# An antibody Fv against the Drosophila LAMTOR3 homolog

The most distinctive residue of this site is the alanine that ends the target chain, offering a methyl group for packing and backbone atoms for hydrogen bonding. The target is the Ragulator complex protein LAMTOR3 homolog of Drosophila melanogaster, and the binder is an antibody Fv. Every structure and outcome here comes from prediction, not from measurement.

Target sequence: MSDDIKKYLDGLLQKVSGLYVIQITDRDGVPLLRVSQEKNVDFALMPSFIPTFTTACDQASKLGLGRNKTIISMYSNYQVVQMNKLPLILTFVGAENCNTGHILALEHQVDGYLEDIKQAVTEA

Starting design: VH: QVQLVQSGAEVKKPGASVKVSCKASGYDFTKLGIHWVRQAPGQGLEWMGYILPAFNYPKYNEKFKGKATMTSDTSASTAYMELSSLRSDDTAVYYCARKGKEKRGGFAYWGQGTTVTVSS VL: DIVMTQSPSTLSASVGDRVTITCKASQSISSKLAWYQQKPGKAPKLLISDASTLQSGVPSRFSGSGSGTEFTLTISSLQPDDFATYFCQQYYEIPLTFGQGTKLEIK

Folding the sequences together gives this model.
């Protein structure tokens, strides 16, 4: 399971120009899977990276519009797309000019694997 | 037949560490979690956490965070639990366990237990 | 954490007796309850999952019932092999928790 998912995610990295990282963690940032392509984007491994996003999503969910699903953060050199797939968090890191629409489209291509991982964590 | 075979008894001094192994056979080690359960002398059973070998992903009972470290080696079909900074109240039998194939029940398979004794 | 409370703590009985052990959960756990038998120096043995589902190889004199917060293990006709300690365990949520145990002794 893990090796097959990792190979599939590696393929997705290669197909989306400027996409550097696909990472699947639990809510606390504990990694389950990570694939990366070139360069030192190790900041996605920082202990505060995922908890900061979780806090932002919790606050965004207080706007009376329901539970926040996705946050897109655009920085000078990067964009970060993080999706709430509780109990998991799906994170994409790409170049600033990576096509955000292509990143968003990847969600349904990984959803089947995410459900398998959710089930494994829940049924452990 | 599913088997979980644990490493042998250990006697340790306070402050030391110990690493208990649990070798699985008779099934695909990557398909199910390995749980750790302890039993102090004359006491009940206490769930410590699990490891998902497929992802080398641990989940701890909060009580044991910082005390226990759970890992796995899929090439050896073996789960590990390391206990650090041992104290006398860490003296117990430590079991590894696995759920039945339906994944909706209790622990159908148990290791034989590893006795860890911490004494000065 | 969900607290599992067993009663009685110790039960004395004779071969042939019908015995009942009770387990109460501090909150509803639906039917996510298991029963184990443990003999001295041995690992626990799973008897029942899902409150009432008997595990393969377990004698039919063992039965379980209950849902929500109250559960019972019944041995319909006690045999010499049944003298042991019995534990309930919830698997509704982590941390998984066990009852404190019921020691079944020969009278």
């Amino acid at each position: 399971m893990s090796d097959d998912i990792k190979k599939y995610l590696d393929g997705l990295l290669q197909k989306v120009s400027g996409l550097y990282v696909i990472q699947i963690t639990d809510r606390d940032g504990v990694p389950l899977l990570r694939v990366s392509q070139e360069k030192n984007v190790d900041f996605a491994l920082m202990p505060s990276f995922i908890p900061t996003f979780t806090t932002a999503c919790d606050q965004a969910s207080k706007l009376g519009l329901g539970r926040n699903k996705t946050i897109i953060s655009m920085y000078s050199n990067y964009q970060v797309v993080q999706m709430n797939k509780l109990p998991l968090i799906l994170t994409f890191v790409g170049a600033e000019n990576c096509n955000t629409g292509h990143i968003l489209a990847l969600e349904h291509q990984v959803d089947g694997y995410l459900e398998d991982i959710k089930q494994a964590v829940t049924e452990a | 037949q599913v088997q979980l075979v644990q490493s042998g008894a250990e006697v340790k001094k306070p402050g030391a560490s110990v690493k208990v192994s649990c070798k699985a056979s008779g099934y695909d080690f990557t398909k199910l979690g390995i749980h750790w359960v302890r039993q102090a002398p004359g006491q009940g059973l206490e769930w410590m956490g699990y490891i998902l070998p497929a992802f080398n992903y641990p989940k701890y009972n909060e009580k044991f965070k910082g005390k226990a470290t759970m890992t796995s080696d899929t090439s050896a079909s073996t789960a590990y639990m390391e206990l650090s900074s041992l104290r006398s109240d860490d003296t117990a039998v430590y079991y590894c366990a696995r759920k039945g194939k339906e994944k909706r029940g209790g622990f159908a398979y148990w290791g034989q237990g590893t006795t860890v004794t911490v004494s000065s | 954490d969900i607290v599992m409370t067993q009663s009685p703590s110790t039960l004395s009985a004779s071969v042939g007796d019908r015995v009942t052990i009770t387990c109460k959960a501090s909150q509803s756990i639906s039917s996510k309850l298991a029963w184990y038998q443990q003999k001295p120096g041995k690992a626990p043995k799973l008897l029942i999952s899902d409150a009432s589902t008997l595990q393969s190889g377990v004698p039919s004199r063992f039965s379980g019932s209950g849902s929500g917060t109250e559960f019972t293990l019944t041995i319909s006709s006690l045999q010499p092999d049944d003298f042991a300690t019995y534990f309930c365990q919830q698997y509704y949520e982590i941390p998984l928790t066990f009852g404190q145990g019921t020691k079944l002794e020969i009278k």

Numbering is sequential along each chain. H: and L: mark the heavy and light chains, and target residues carry no prefix.

In the starting model, H:H35, H:Y50 and H:K99 surround that terminal alanine, A124. H:L52 and H:K103 rest on the helix leading up to it. H:F55 and H:Y57 cover a largely hydrophobic surface that includes the strand residues L32 and L33 and the loop residue V30.

## The CDR-H2 aromatics and CDR-H3 lysines

Round 1 combines H:Y50W, H:F55S and H:Y57S. H:Y50 touches A124 and hydrogen-bonds to the V121 backbone. H:F55 lies against M1, S2, L32, L33 and I117, while H:Y57 hydrogen-bonds to D26 and covers V30, L32 and V121. Predicted affinity falls steeply, and the Fv has no reliable placement. Serines probably leave the hydrophobic surface uncovered, though the bulkier tryptophan may contribute.

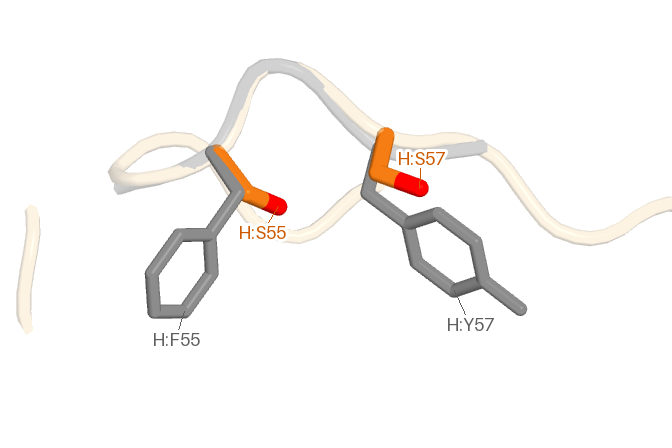
H:F55S and H:Y57S, with the old binder overlaid on the new pose: old side chains are gray, new ones orange, and target residues blue when near enough to draw, which none is here. Here and below, any dashes link polar atoms that lie close in one sampled model; the description keeps to bonds found in a majority of the models.

Round 2 tries H:Y50D and H:Y57T, replacing the tyrosines at A124 and D26, along with H:K103R, where the lysine leans on E123. The result is a far poorer predicted binder with no settled binding mode. Lost aromatic surface is a plausible cause, but the substitutions cannot be separated.

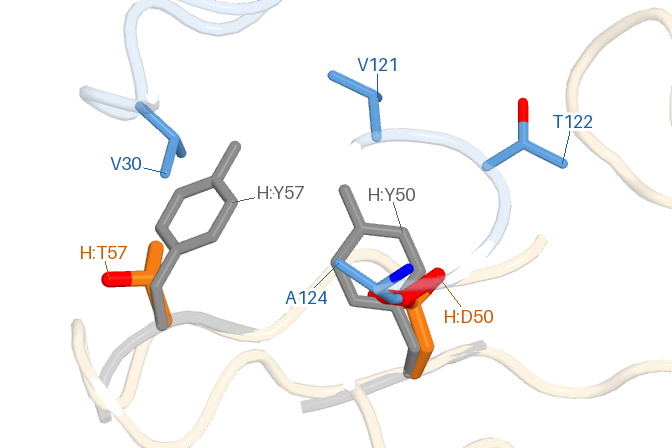
H:Y57T and H:Y50D near V30, V121, T122 and A124, with the old binder overlaid on the new pose.

In round 3, H:F55W enlarges the ring over L32, L33 and I117, and H:K99Y replaces the lysine that hydrogen-bonds to the A124 backbone. The pair is computed to be strongly unfavorable, so the starting sequence remains the working design. No trustworthy pose emerges. The indole may be too large, or the chain end may need the lysine's positive charge.

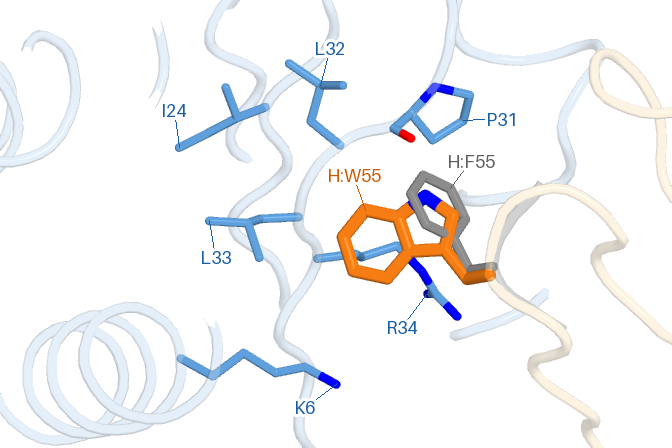
H:F55W near K6, I24 and P31 to R34, with the old binder overlaid on the new pose.

## CDR-L3 and CDR-H1

Round 4 makes L:I94D in CDR-L3, where the isoleucine has no persistent contact with the target. Predicted affinity rises slightly, and this becomes the working design. The aspartate is equally unengaged, so contacts do not explain the gain.

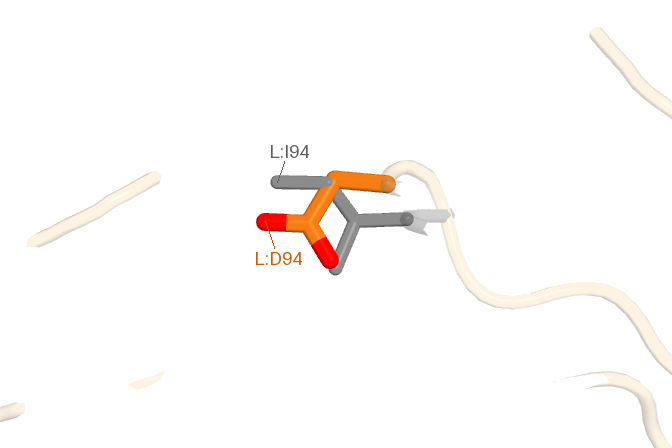
L:I94D, with no target residue near enough to draw.

Round 5 pairs H:H35F with H:F55Q. The histidine hydrogen-bonds to the A124 backbone, and the phenylalanine covers the patch around L32 and I117. This variant is expected to be a much weaker binder, and its position on the target is uncertain. Either substitution could be a mismatch, since one removes a hydrogen-bonding side chain and the other offers an amide to hydrophobic residues.

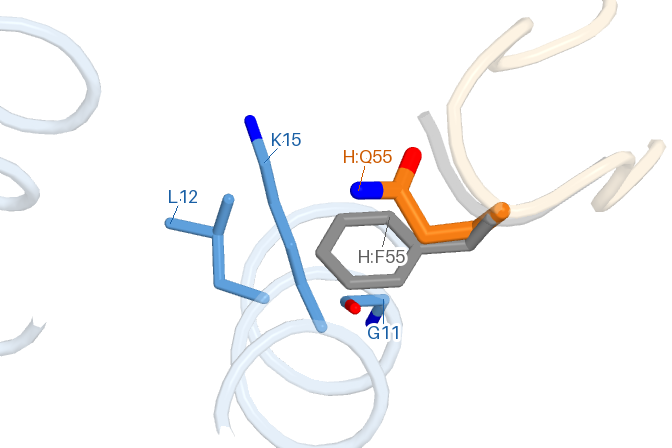
H:F55Q near G11, L12 and K15, with the old binder overlaid on the new pose.

Round 6 brings H:D28T, H:G33A and L:D94Q, all at positions without a stable target contact. The combination is a better predicted binder, and all three enter the working design. H:A33 now meets A124, L:Q94 grazes it, and H:T28 stays out of contact. The added methyl plausibly fills space beside the terminal alanine, although this round alone cannot assign credit.

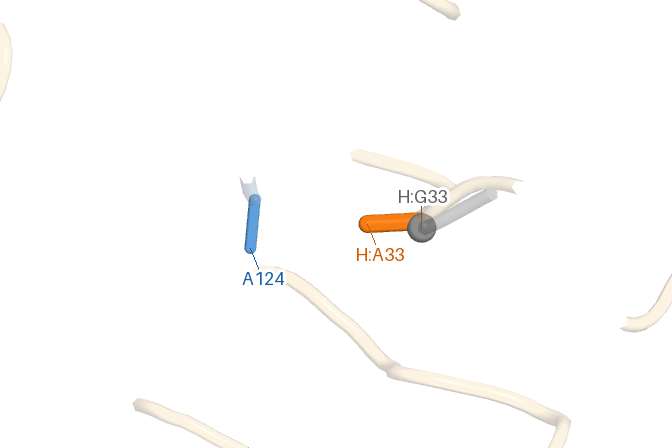
H:G33A beside A124.

## CDR-H2 beside the target's N-terminus

Round 7 adds a hydroxyl, through H:F55Y, to the ring touching S2, L32, L33 and I117. Predicted affinity is essentially unchanged, and the phenylalanine stays. Tyrosine keeps the hydrophobic contacts but leaves S2. Elsewhere, the H:A54 hydrogen bond to S2 and the working design's salt bridge from H:K103 to E123 disappear, while H:K99 gains a bond to the E123 backbone. Preserving the six-membered ring seems to be enough.

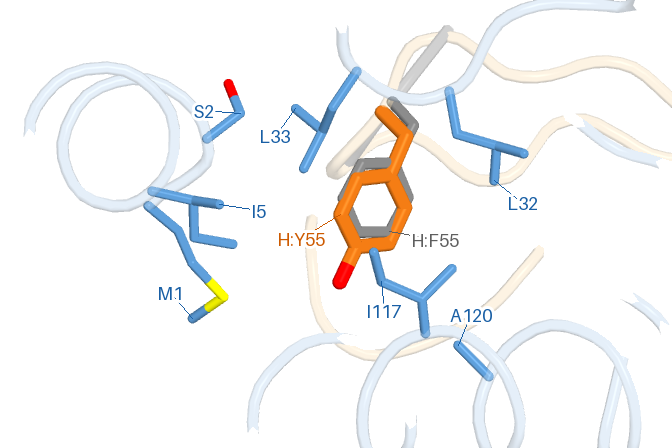
H:F55Y among M1, S2, I5, L32, L33, I117 and A120.

Round 8 tests H:Y50F and H:A54Q. In the working design H:Y50 simply rests against A124, and H:A54 hydrogen-bonds to S2 through its backbone. The pair is computed to be about neutral and is not kept. H:F50 holds the same contact, suggesting that the hydroxyl is dispensable. H:Q54 retains the backbone bond and adds packing with M1 and S2, while the H:K103 salt bridge is lost.

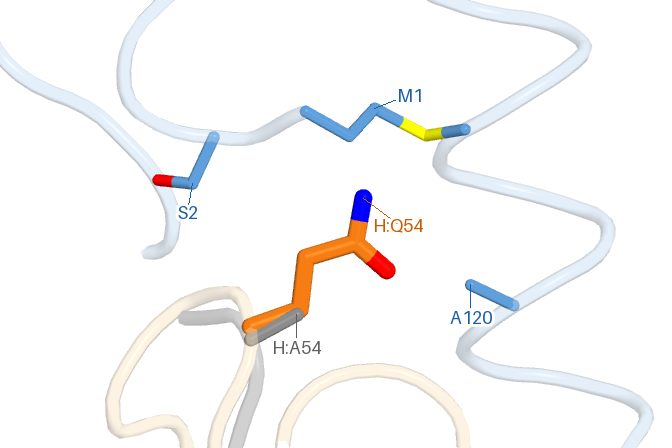
H:A54Q with M1, S2 and A120.

## The light-chain loops and CDR-H3

Round 9 introduces L:A51T in CDR-L2 and L:Y91K in CDR-L3, where neither original residue engages the target. The variant is a comparable predicted binder, and the working design stands. The new residues make no lasting contact either. H:L52 leaves A120, and the hydrogen bonds from H:A54 to S2 and from H:K99 to A124 drop out at no evident cost.

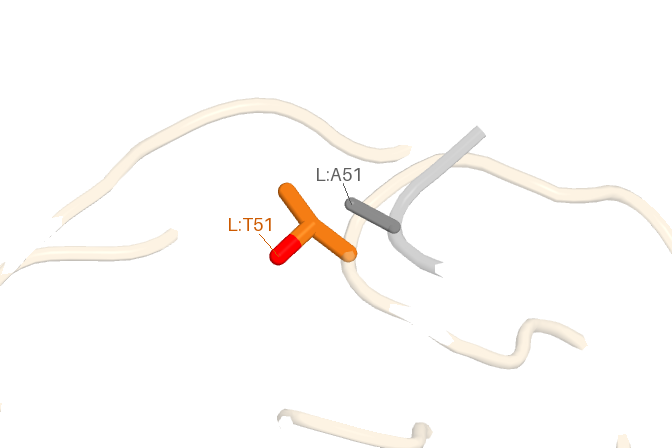
L:A51T, with no target residue in drawing range.

Round 10 combines H:K101A in CDR-H3 with L:I29V and L:K32R in CDR-L1, all outside the regular contact surface. Predicted affinity holds level, and none is adopted. The replacements also stay clear, although H:K99 picks up a bond to the E123 backbone. The charge of H:K101 appears unnecessary in this combination.

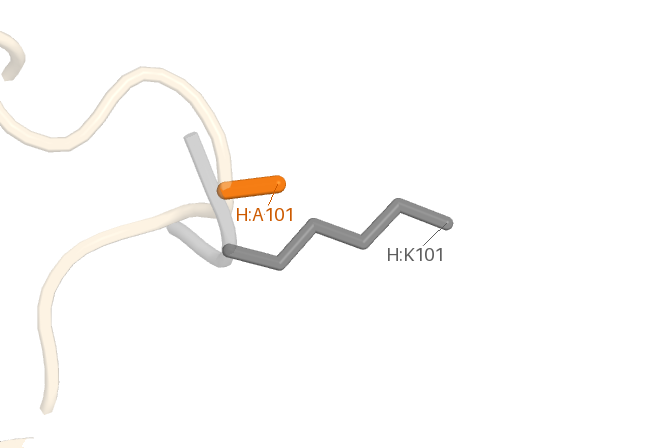
H:K101A, with no target residue close enough to show.

In round 11, H:G105A accompanies L:I29V and L:S31N, again replacing residues with no consistent target partner. Binding is expected to be about as strong as before, and the set is left behind. The new side chains find no partners, but H:P58 settles against V30 and H:K103 lets go of E123, which suggests that this salt bridge is worth little.

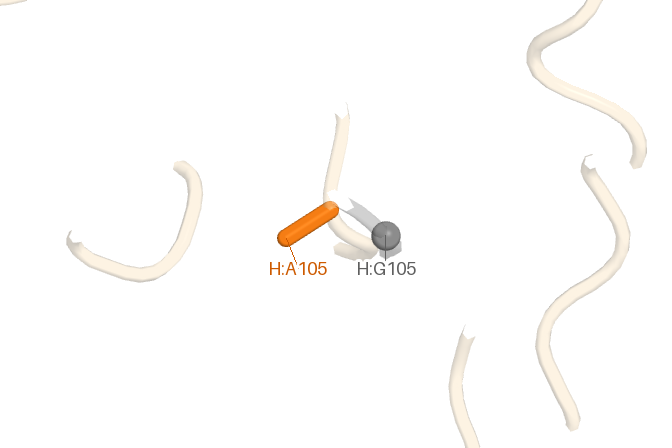
H:G105A, with no target residue near enough to appear.

## The CDR-H2 rings at A124 and I117

Round 12 joins H:Y50F, beside A124, with H:F55H, at the ring contacting S2, L32, L33 and I117. Predicted affinity falls sharply. H:F50 touches V121 and A124, but H:H55 keeps only I117. H:Y57 loses its D26 hydrogen bond and reaches P87 and L88, and H:A33 parts from A124. Because H:Y50F is tolerated in round 8, the likelier cause is that the smaller, more polar imidazole covers the leucines poorly.

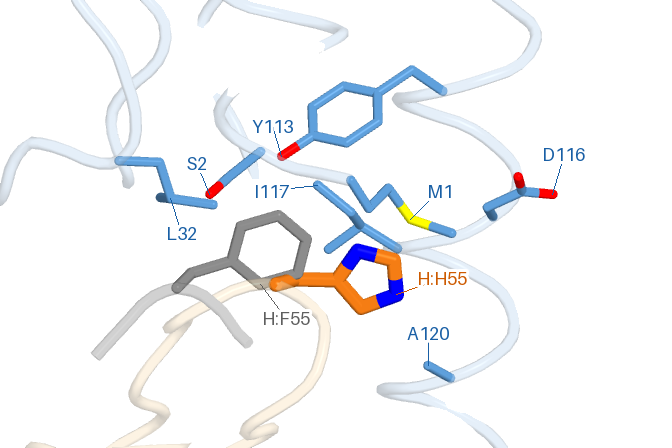
H:F55H among M1, S2, L32, Y113, D116, I117 and A120.

Round 13 changes only the tyrosine against A124, with H:Y50N. This gives a poorer predicted binder. The asparagine just brushes A124, H:K99 loses its hydrogen bond there, and H:K103 leaves E123. New bonds from H:K59 to the V121 backbone and from L:Q94 to the A124 backbone do not compensate. A ring of tyrosine's size probably helps position the chain end.

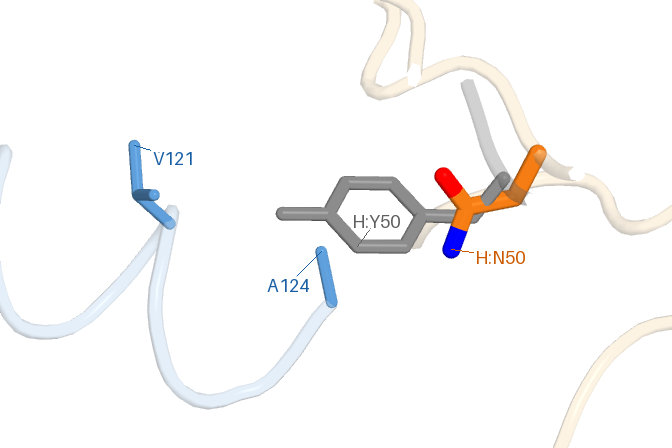
H:Y50N beside V121 and A124.

## CDR-H1 and the interface rim

Round 14 restores an aspartate with H:T28D and adds H:N56G, between the aromatics H:F55 and H:Y57. Neither outgoing residue holds a target contact. The pair is computed to be unfavorable. The replacements make no stable contact either, so the interface offers no direct explanation. Glycine might loosen CDR-H2, or the added charge might matter.

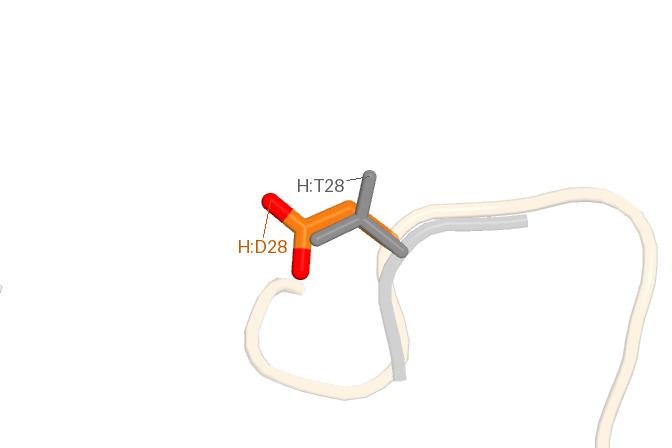
H:T28D, with no target residue within drawing distance.

Round 15 makes H:L32Y in CDR-H1 and L:S31N in CDR-L1, at residues that do not regularly touch the target. The variant is expected to be a slightly stronger binder and becomes the working design. Neither new residue gains a firm contact, leaving the small improvement unexplained.

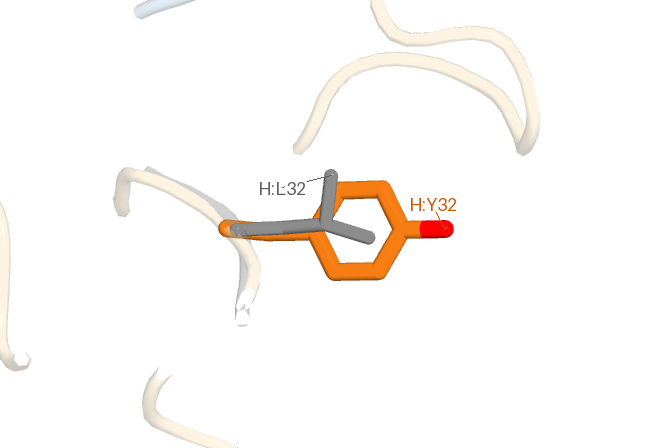
H:L32Y, with no target residue close enough to draw.

Round 16 uses H:A33G to remove the methyl that meets A124. Predicted affinity falls slightly, so the alanine stays. Glycine loses the A124 contact, although H:F55 gains M1 and H:K99 bonds to the E123 backbone. This isolated reversal supports a modest packing contribution from the methyl introduced in round 6.

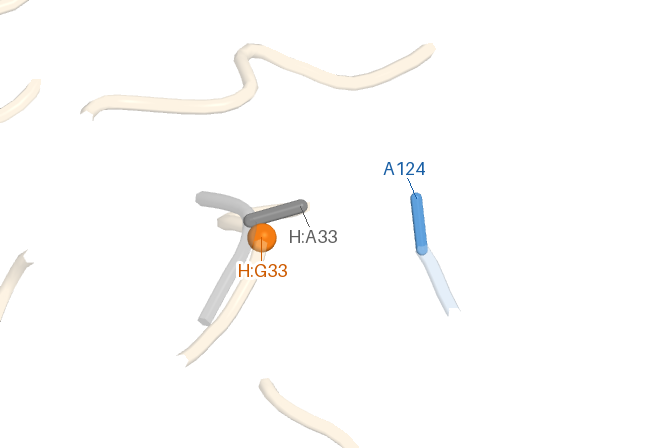
H:A33G beside A124.

## The loops around the C-terminal helix

Round 17 combines H:L52Y, H:A54Q and H:P58Y. The leucine sits on A120 and V121, the alanine's backbone bonds to S2, and the proline skims V30. The result is a poorer predicted binder. H:Q54 keeps the bond and H:Y58 presses on V30, but H:Y52 retains only A120. The pose shifts, bringing H:A33 and H:H35 against E123 and taking H:A33 and H:Y50 off A124. Added bulk may push the helix end out of register.

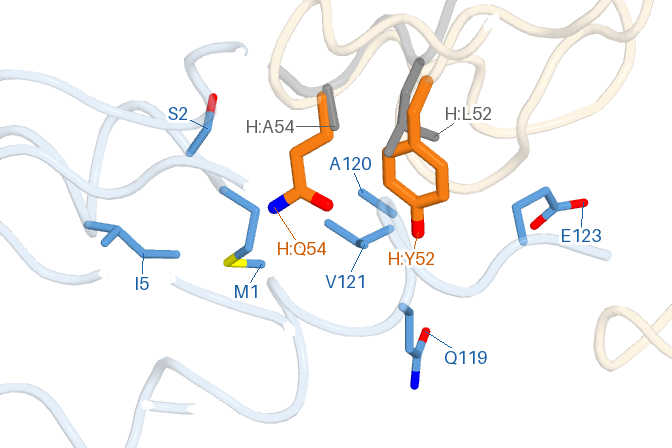
H:L52Y and H:A54Q with M1, S2, I5, Q119, A120, V121 and E123.

Round 18 tries H:G105S and L:K32R, where neither original residue has an enduring contact. The computed effect is roughly neutral, and neither is carried forward. Both new residues remain disengaged. H:F55 gains M1, while H:A54 loses its bond to S2 and H:K103 releases E123, again suggesting that these polar contacts are optional.

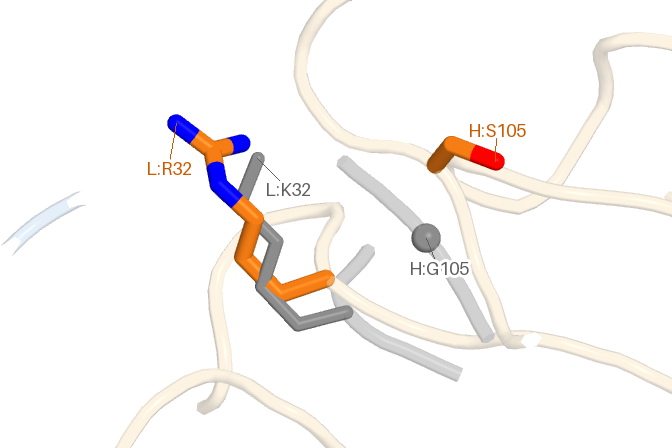
H:G105S and L:K32R, with no target residue near enough to show.

Round 19 pairs H:L52M, at the leucine on A120 and V121, with H:K103H, at the lysine salt-bridged to E123. Predicted affinity falls a long way. H:M52 keeps both helix contacts and adds A124, H:H103 touches E123 without a salt bridge, and H:K65 forms one with the target's D28. These contacts do not explain so large a loss, since the E123 bridge disappears harmlessly in other rounds, and neither substitution can be singled out.

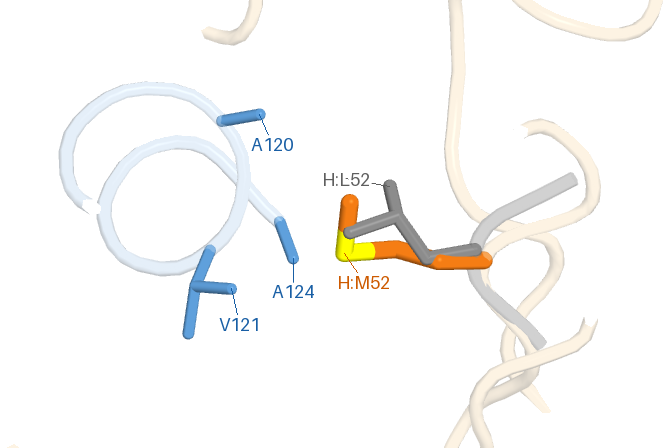
H:L52M beside A120, V121 and A124.

## The assembled interface

The best design overall is the working design from round 15, which carries H:D28T, H:L32Y, H:G33A, L:S31N and L:I94Q relative to the start. It is a far better predicted binder than the starting Fv, and its interface is modelled with confidence.

Final design: VH: QVQLVQSGAEVKKPGASVKVSCKASGYTFTKYAIHWVRQAPGQGLEWMGYILPAFNYPKYNEKFKGKATMTSDTSASTAYMELSSLRSDDTAVYYCARKGKEKRGGFAYWGQGTTVTVSS VL: DIVMTQSPSTLSASVGDRVTITCKASQSISNKLAWYQQKPGKAPKLLISDASTLQSGVPSRFSGSGSGTEFTLTISSLQPDDFATYFCQQYYEQPLTFGQGTKLEIK

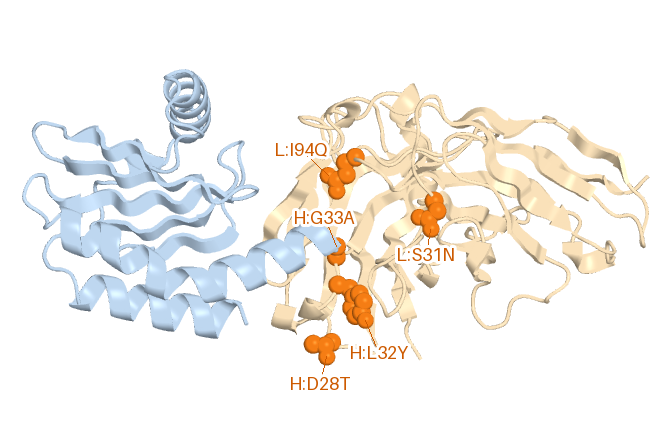
The whole final complex, with the target pale blue, the binder pale orange and the side chains that differ from the start as orange spheres.

## What this target wants from a binder

The predictions favor hydrophobic coverage from CDR-H2. The patch formed by L32, L33 and I117 suits H:F55, or a tyrosine in its place. H:Y57 supplies a ring for V30 and L32 and a hydrogen bond to D26, while H:L52 fits against A120 and V121. Both look worth keeping, although they are only ever replaced alongside other residues.

Around A124, the predictions favor a snug enclosure: the ring of H:Y50, where phenylalanine also appears acceptable, the methyl of H:A33, and probably the polar side chains of H:K99 and H:H35. The bond to S2 and the salt bridge to E123 seem less important. Substitutions away from the contact surface are often neutral, but some shift predicted affinity either way for no visible reason.

The clearest things to avoid are asparagine in place of H:Y50 and, more mildly, glycine in place of H:A33. The combined substitutions also argue against small or polar replacements for the CDR-H2 rings, histidine included, and against tryptophan at H:Y50 or H:F55. The best predicted binder keeps every residue of the original interface and adds a little packing at the target's terminal alanine.